The starting design is a helical minibinder of 74 residues, modelled against alpha-D-ribose 1-methylphosphonate 5-triphosphate synthase subunit PhnL.

Target: MKHILEVNNLVKNFELKLLNNKIIRGCENVNFRLEKGDFLGIYGPSGTGKSTVMKCIYRTYLPTSGQIIYNSDALGAVDLAEADEQDIIKLRDNEIKYLTQFLQIIPRVSAQDIVAEELIKKGFNYDTSVKRAHDLFRRLDIPEELWDAYPATFSGGEKQRINIAKSVISKPKLLLLDEPTASLNKQLKKKVLGLLKELKQEGTTMIGIFHNLEFMRNIAEHELMMPDSIVKAVS

Starting binder: MMEEMLAAPKLSDKEVEELAKQLGGDAREALLSYYKMVKEGASAEEAYQYINNNYPHLVDMSEEEFVAKFKKNQ

The predicted pose of the binder on its target:
């Protein structure tokens, strides 16, 4: 048996001297392992290090200590904590995606083109990429009149559904989710849950930050409770 | 990251460099570019849109909240 991701004794002490005071943003004693298709849910109060764990895995932050061993298709076993920037860029382009809370708005780029670009940059042609984007838009109840429209004028929920489509269209090996359904109604949350379950069954490994524990427990095999860094199996 | 960016203009060049050393390469680049453009007089909206366009994975705050905090910090 081979882990896709193995986090060992992860510590981040993020020291910032602001107006003569140190600010520590961090996590400590973080340990977990994920197999292909596993889902880890992270929860806890705001400001307790949930995003810090995610940012260390995505390498926005450099970990202070510990290991983040990722089993890459392209690179083999890689410690993300020690990986050079070229390898991080390659992984983000091809294997690891991060769904942020906010959709990137590109002036004069339509919703379908924003999403299709994730496949085009992997070498798919335009027609195939747009067709796959449209399939996701149907699954997410995005009205057809929005597909070729510019997202700057969309509602928060419409932007979030485009954001979800963008993060999942390439079927990444590892998908990092930061409150992916926060702006969605209950019906749309269920549709997103179904989409994520499909990706999971196809082998996408996921880590998600949640405030809605019912949603999280419907899909996660493991929970990480912050700030104490307690890992449990979901039963 | 947007909180770090909001704090950066109040820091010395040395303190910004120390913060940047704790970041991965693109986050470091984003912070230093942001710091430079704000020191050169960029508006809150210009600074936010630069990060949103070039480093969207770093955006963890709405434009409304960022602009409000940016102007309060001036």

The binder's first two helices rest on target F14, its third starts beside target T60 and R92, and a later loop reaches target Y58, F102 and Q104. All structures and outcomes here are computed, and no experiment supports them.

Each step is compared with the baseline, the best design so far. Edited positions belong to the binder, and the residues they touch belong to the target.

What happens with Q to M at position 22 and N to Q at position 52? Q22 lies against F14, and the backbone of N52 hydrogen-bonds to Q104.

Prediction: Computed binding goes up, and both edits join the baseline. M22 keeps the same contacts, while Q52 only grazes I105. Methionine may suit the aromatic F14 better, but neither edit is tested alone.

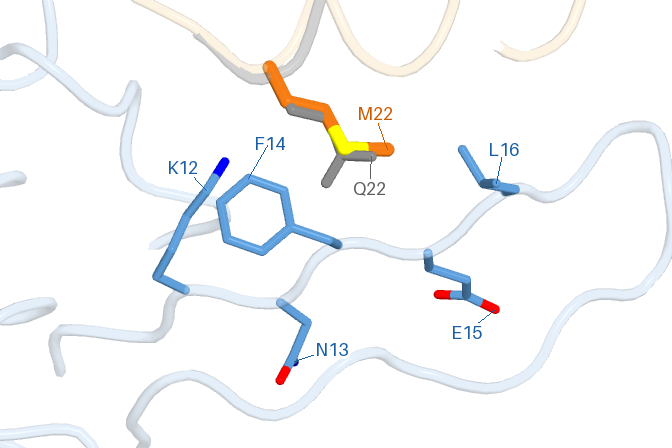
Q to M at position 22 near target K12 and F14, with the old side chain gray, the new one orange and target residues blue. These views use one predicted model apiece and draw its polar contacts as dashes; a bond that most other predictions lack is treated as absent in the text.

How does the design respond to L to I at position 11, N to S at position 53 and P to G at position 56? L11 brushes L16, N53 has no steady partner, and P56 rests on Q104.

Prediction: The calculation disfavors the set. The backbone of S53 bonds to Q104, but G56 hardly reaches it, and I11 only skims L18. The binder shifts, perhaps because glycine loosens the loop.

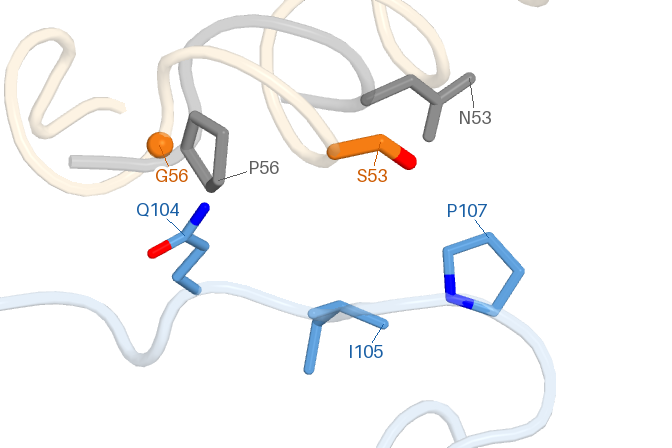
N to S at position 53 and P to G at position 56, with target Q104, I105 and P107.

What about P to I at position 56 alone, replacing the loop's ring against Q104?

Prediction: This is expected to reduce affinity. I56 touches both T100 and Q104, but binder E4 loses Y61 and binder A27 loses T60. Local packing may come at the expense of fit elsewhere.

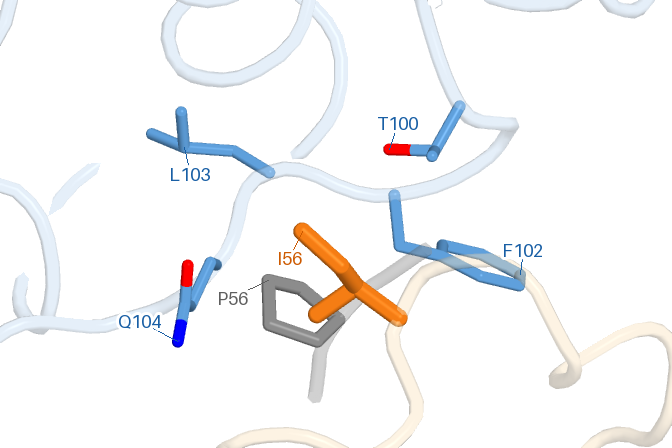
P to I at position 56 near target T100 and Q104, with the old binder laid onto the new pose.

How does P to L at position 56 fare at that same Q104 contact?

Prediction: Computed binding goes down. L56 finds no lasting partner and the binder moves. Taken together, the variants suggest that proline's rigid ring holds this loop in a useful shape.

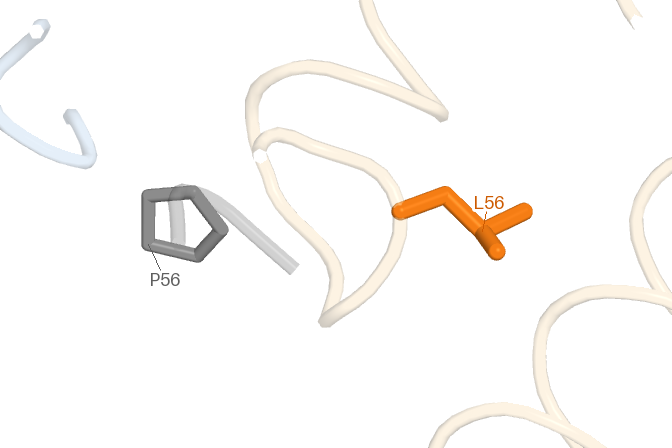
P to L at position 56, with the old binder laid onto the new pose and no target residue close enough to draw.

What follows from M to Q at position 1, E to R at position 15 and R to A at position 28? M1 touches T60 and bonds through its backbone to Y61, while E15 and R28 graze L16 and L62, respectively.

Prediction: The set is strongly disfavored by the calculation. The binder cannot be placed reliably, so there are no new contacts to explain why.

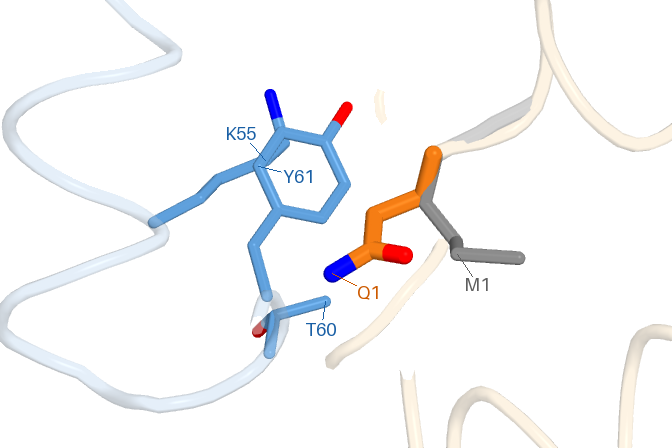
M to Q at position 1 near target K55, T60 and Y61, with the variant laid onto the earlier pose.

What does E to W at position 4 do? In the first helix, E4 leans on Y61 and hydrogen-bonds to it.

Prediction: The edit is expected to enhance affinity and enters the baseline. W4 spreads across F14, L16, I23, I24 and Y61. Burying a broad ring in this hydrophobic patch probably outweighs the lost hydrogen bond.

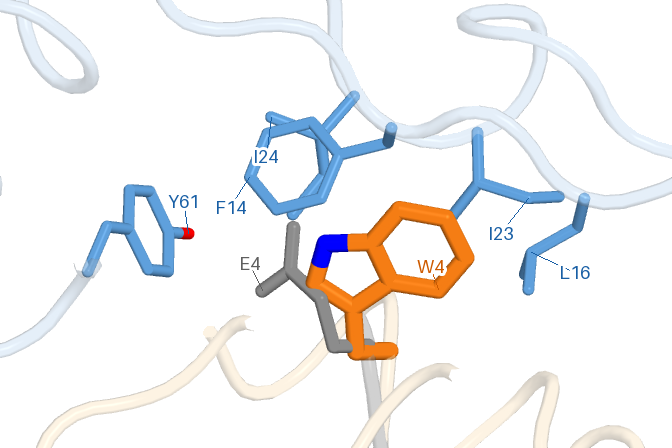
E to W at position 4, with target F14, L16, I23, I24 and Y61.

What comes of E to R at position 29, N to R at position 53 and H to M at position 57? E29 has no stable contact, N53 skims I105 and P107, and H57 lightly touches Y58, R92 and T100.

Prediction: The calculation favors the trio, which is carried forward. R29 forms a salt bridge with E85. R53 lies on P107 and bonds through its backbone to Q104, while M57 nestles against Y58, T60 and Y98. Charge pairing and nonpolar packing could both contribute, though their shares are unknown.

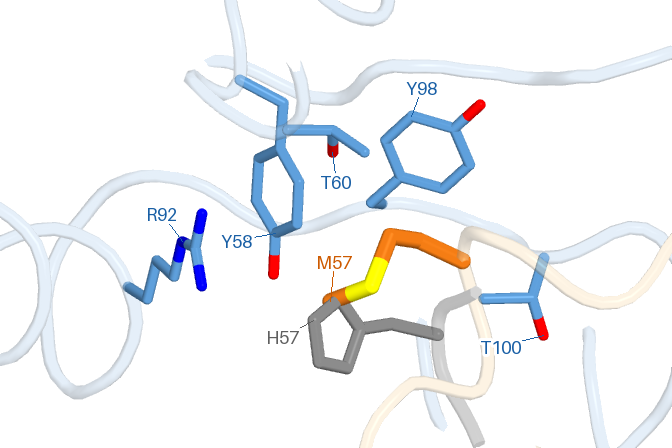
H to M at position 57, with target Y58, T60, R92, Y98 and T100.

Does Q to L at position 52 matter? Q52 now sits against I105 and hydrogen-bonds to its backbone.

Prediction: Computed binding is about unchanged, so the baseline keeps Q52. L52 lies along Q104 and I105, and this packing may offset the missing bond.

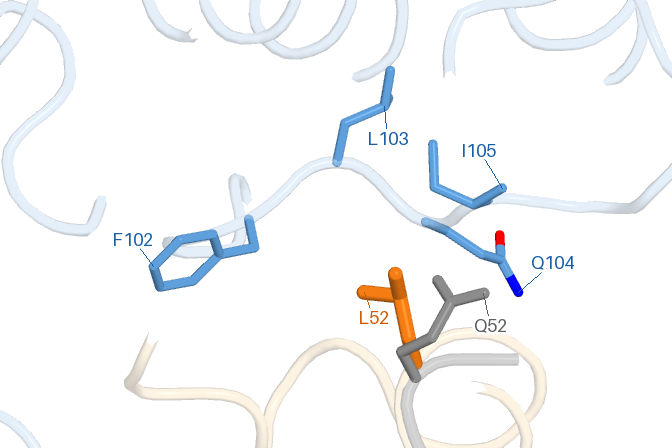
Q to L at position 52, beside target Q104 and I105.

What is the effect of G to S at position 24, G to P at position 25 and M to H at position 57? Both loop glycines lightly touch T60 and L62, and M57 sits against Y58, T60 and Y98.

Prediction: Computed binding falls sharply. S24 bonds to the backbone of R59 and T60, and P25 meets E85, but H57 only brushes R92 and the binder shifts. A stiffer turn, lost methionine packing or both could be responsible.

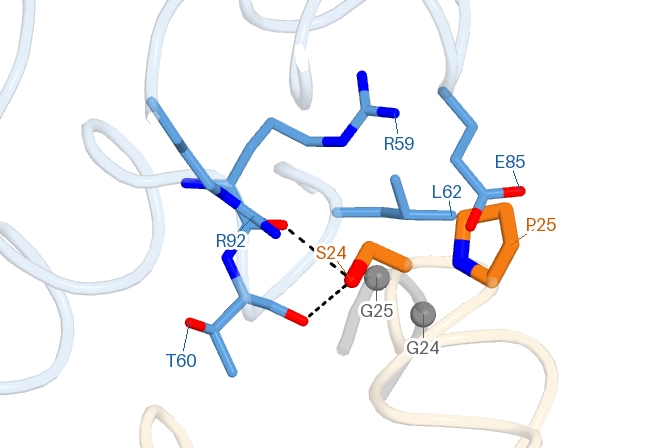
G to S at position 24 and G to P at position 25, near target R59, T60 and E85.

How do E to D at position 3, A to D at position 7 and M to I at position 22 play out? E3 forms a salt bridge with target K22, A7 skims target L19 and K22, and M22 covers F14 and L16.

Prediction: Together they are expected to reduce affinity. D3 still touches the lysine, D7 takes over the bridge, and I22 keeps methionine's partners. The contacts offer little explanation, though aspartate generally stabilizes helices poorly.

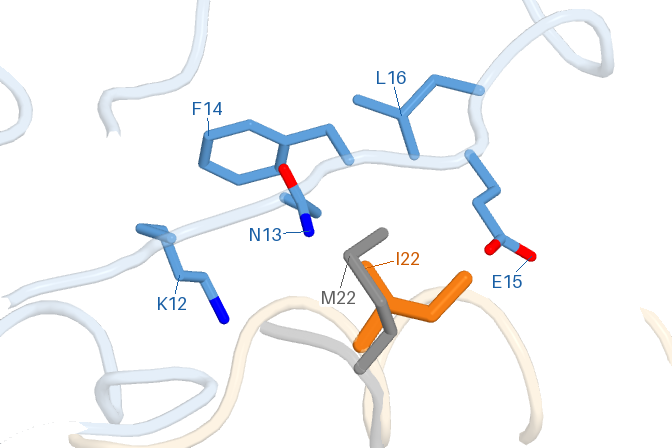
M to I at position 22, near target K12, F14 and L16.

What happens with L to E at position 23? In the second helix, L23 packs against F14 and Y61, and its backbone bonds to K12 and L62.

Prediction: The calculation strongly disfavors it. E23 retains only F14. The likely cost is placing a charge against aromatic rings, along with losing the backbone bonds.

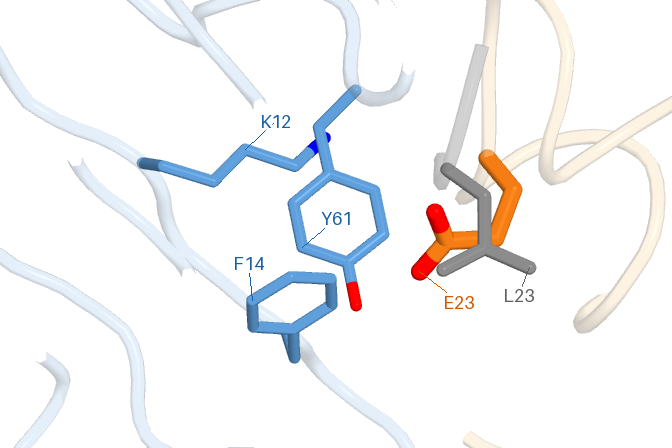
L to E at position 23, with target K12, F14 and Y61.

What about A to E at position 27 with R to Q at position 29? A27 touches Y61 and shares a backbone hydrogen bond with T60, while R29 pairs with E85.

Prediction: A large drop in affinity is expected. E27 bonds to T60 and forms a salt bridge with R92, but leaves Y61, and Q29 loses E85. Glutamate may crowd a spot suited to alanine, or the lost pairing may matter more.

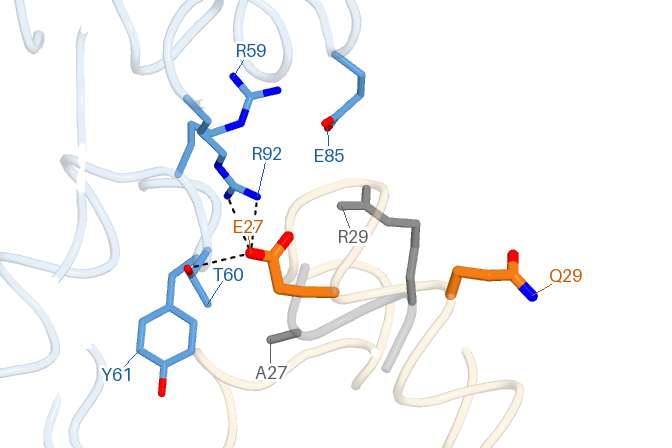
A to E at position 27 and R to Q at position 29, near target T60, Y61, E85 and R92.

Where do E to Q at position 3, M to A at position 22 and V to A at position 59 lead? The old residues contact target K22, the F14 and L16 patch, and F102, respectively.

Prediction: Computed binding goes down steeply. Q3 trades its salt bridge for contact with I23, A22 keeps only its backbone bond to K12, and A59 scarcely reaches F102. The alanines are probably too short to cover these hydrophobic surfaces.

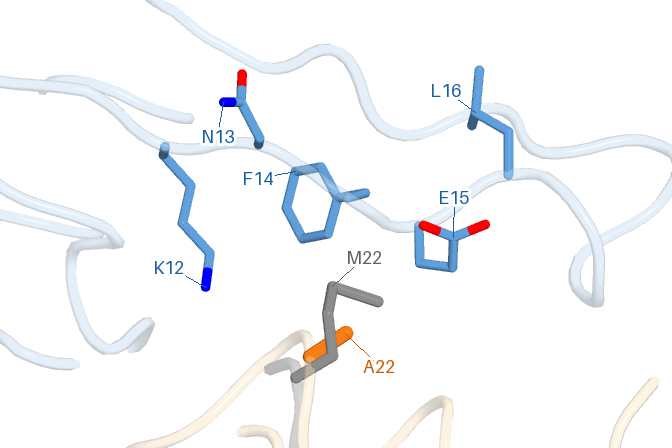
M to A at position 22, near target K12, F14 and L16.

How does the design take E to S at position 15, M to Y at position 22 and G to S at position 24? E15 rests on L18, M22 on F14 and L16, and G24 lightly touches T60, Y61 and L62.

Prediction: This combination is heavily disfavored by the calculation. S15 nearly loses L18. Y22 leaves L16, lies along K12, N13 and F14, and bonds to the backbone of target E15, while S24 bonds to R59. These additions may displace the first helix, whose contacts with target K22 disappear.

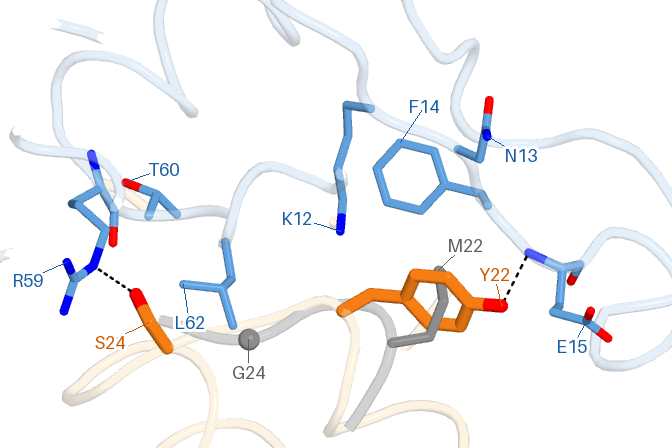
M to Y at position 22 and G to S at position 24, near target K12, F14, E15 and R59.

What results from W to S at position 4, D to S at position 26 and M to W at position 61? W4 now covers target F14, L19, K22 and I24. D26 contacts T60 and forms a salt bridge with R92, while M61 grazes F102.

Prediction: The edits are expected to reduce affinity greatly, and no reliable placement emerges. Losing the tryptophan anchor and the salt bridge is a plausible cause, though W61 could also interfere.

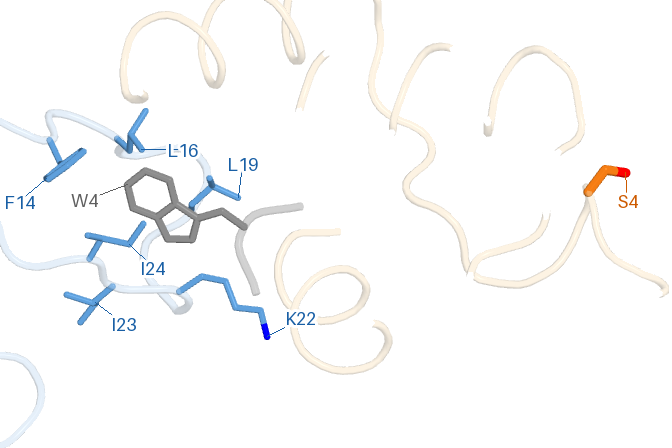
W to S at position 4 near target F14, L19 and I24, with the variant laid onto the earlier pose.

The best design comes from step 7 and carries W4, M22, R29, Q52, R53 and M57. Its predicted binding is far better than the start's, and its interface is modelled with confidence.

Final binder: MMEWMLAAPKLSDKEVEELAKMLGGDARRALLSYYKMVKEGASAEEAYQYIQRNYPMLVDMSEEEFVAKFKKNQ

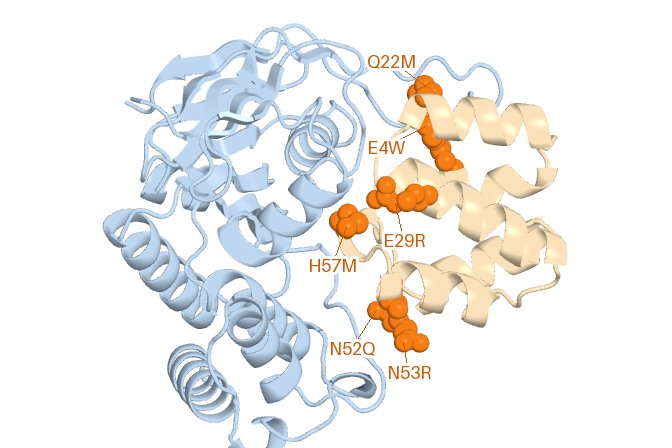
The final complex, with the target pale blue, the binder pale orange and side chains that differ from the start as orange spheres.

For this target, the predictions favor hydrophobic cover around F14: a large aromatic at binder position 4, methionine at 22 and leucine at 23. They also favor proline at 56, while 52 accepts glutamine or leucine.

Evidence from grouped edits is less certain. It supports methionine at 57 against target Y58 and Y98, valine at 59 against target F102, arginine at 53 beside target P107, and small residues at 24, 25 and 27. It also supports complementary charges, with binder E3, D26 and R29 facing target K22, R92 and E85, respectively.

The predictions argue against an acid at 23, replacing P56 and shrinking the hydrophobic anchors. They also caution against new polar contacts that come at the cost of existing packing.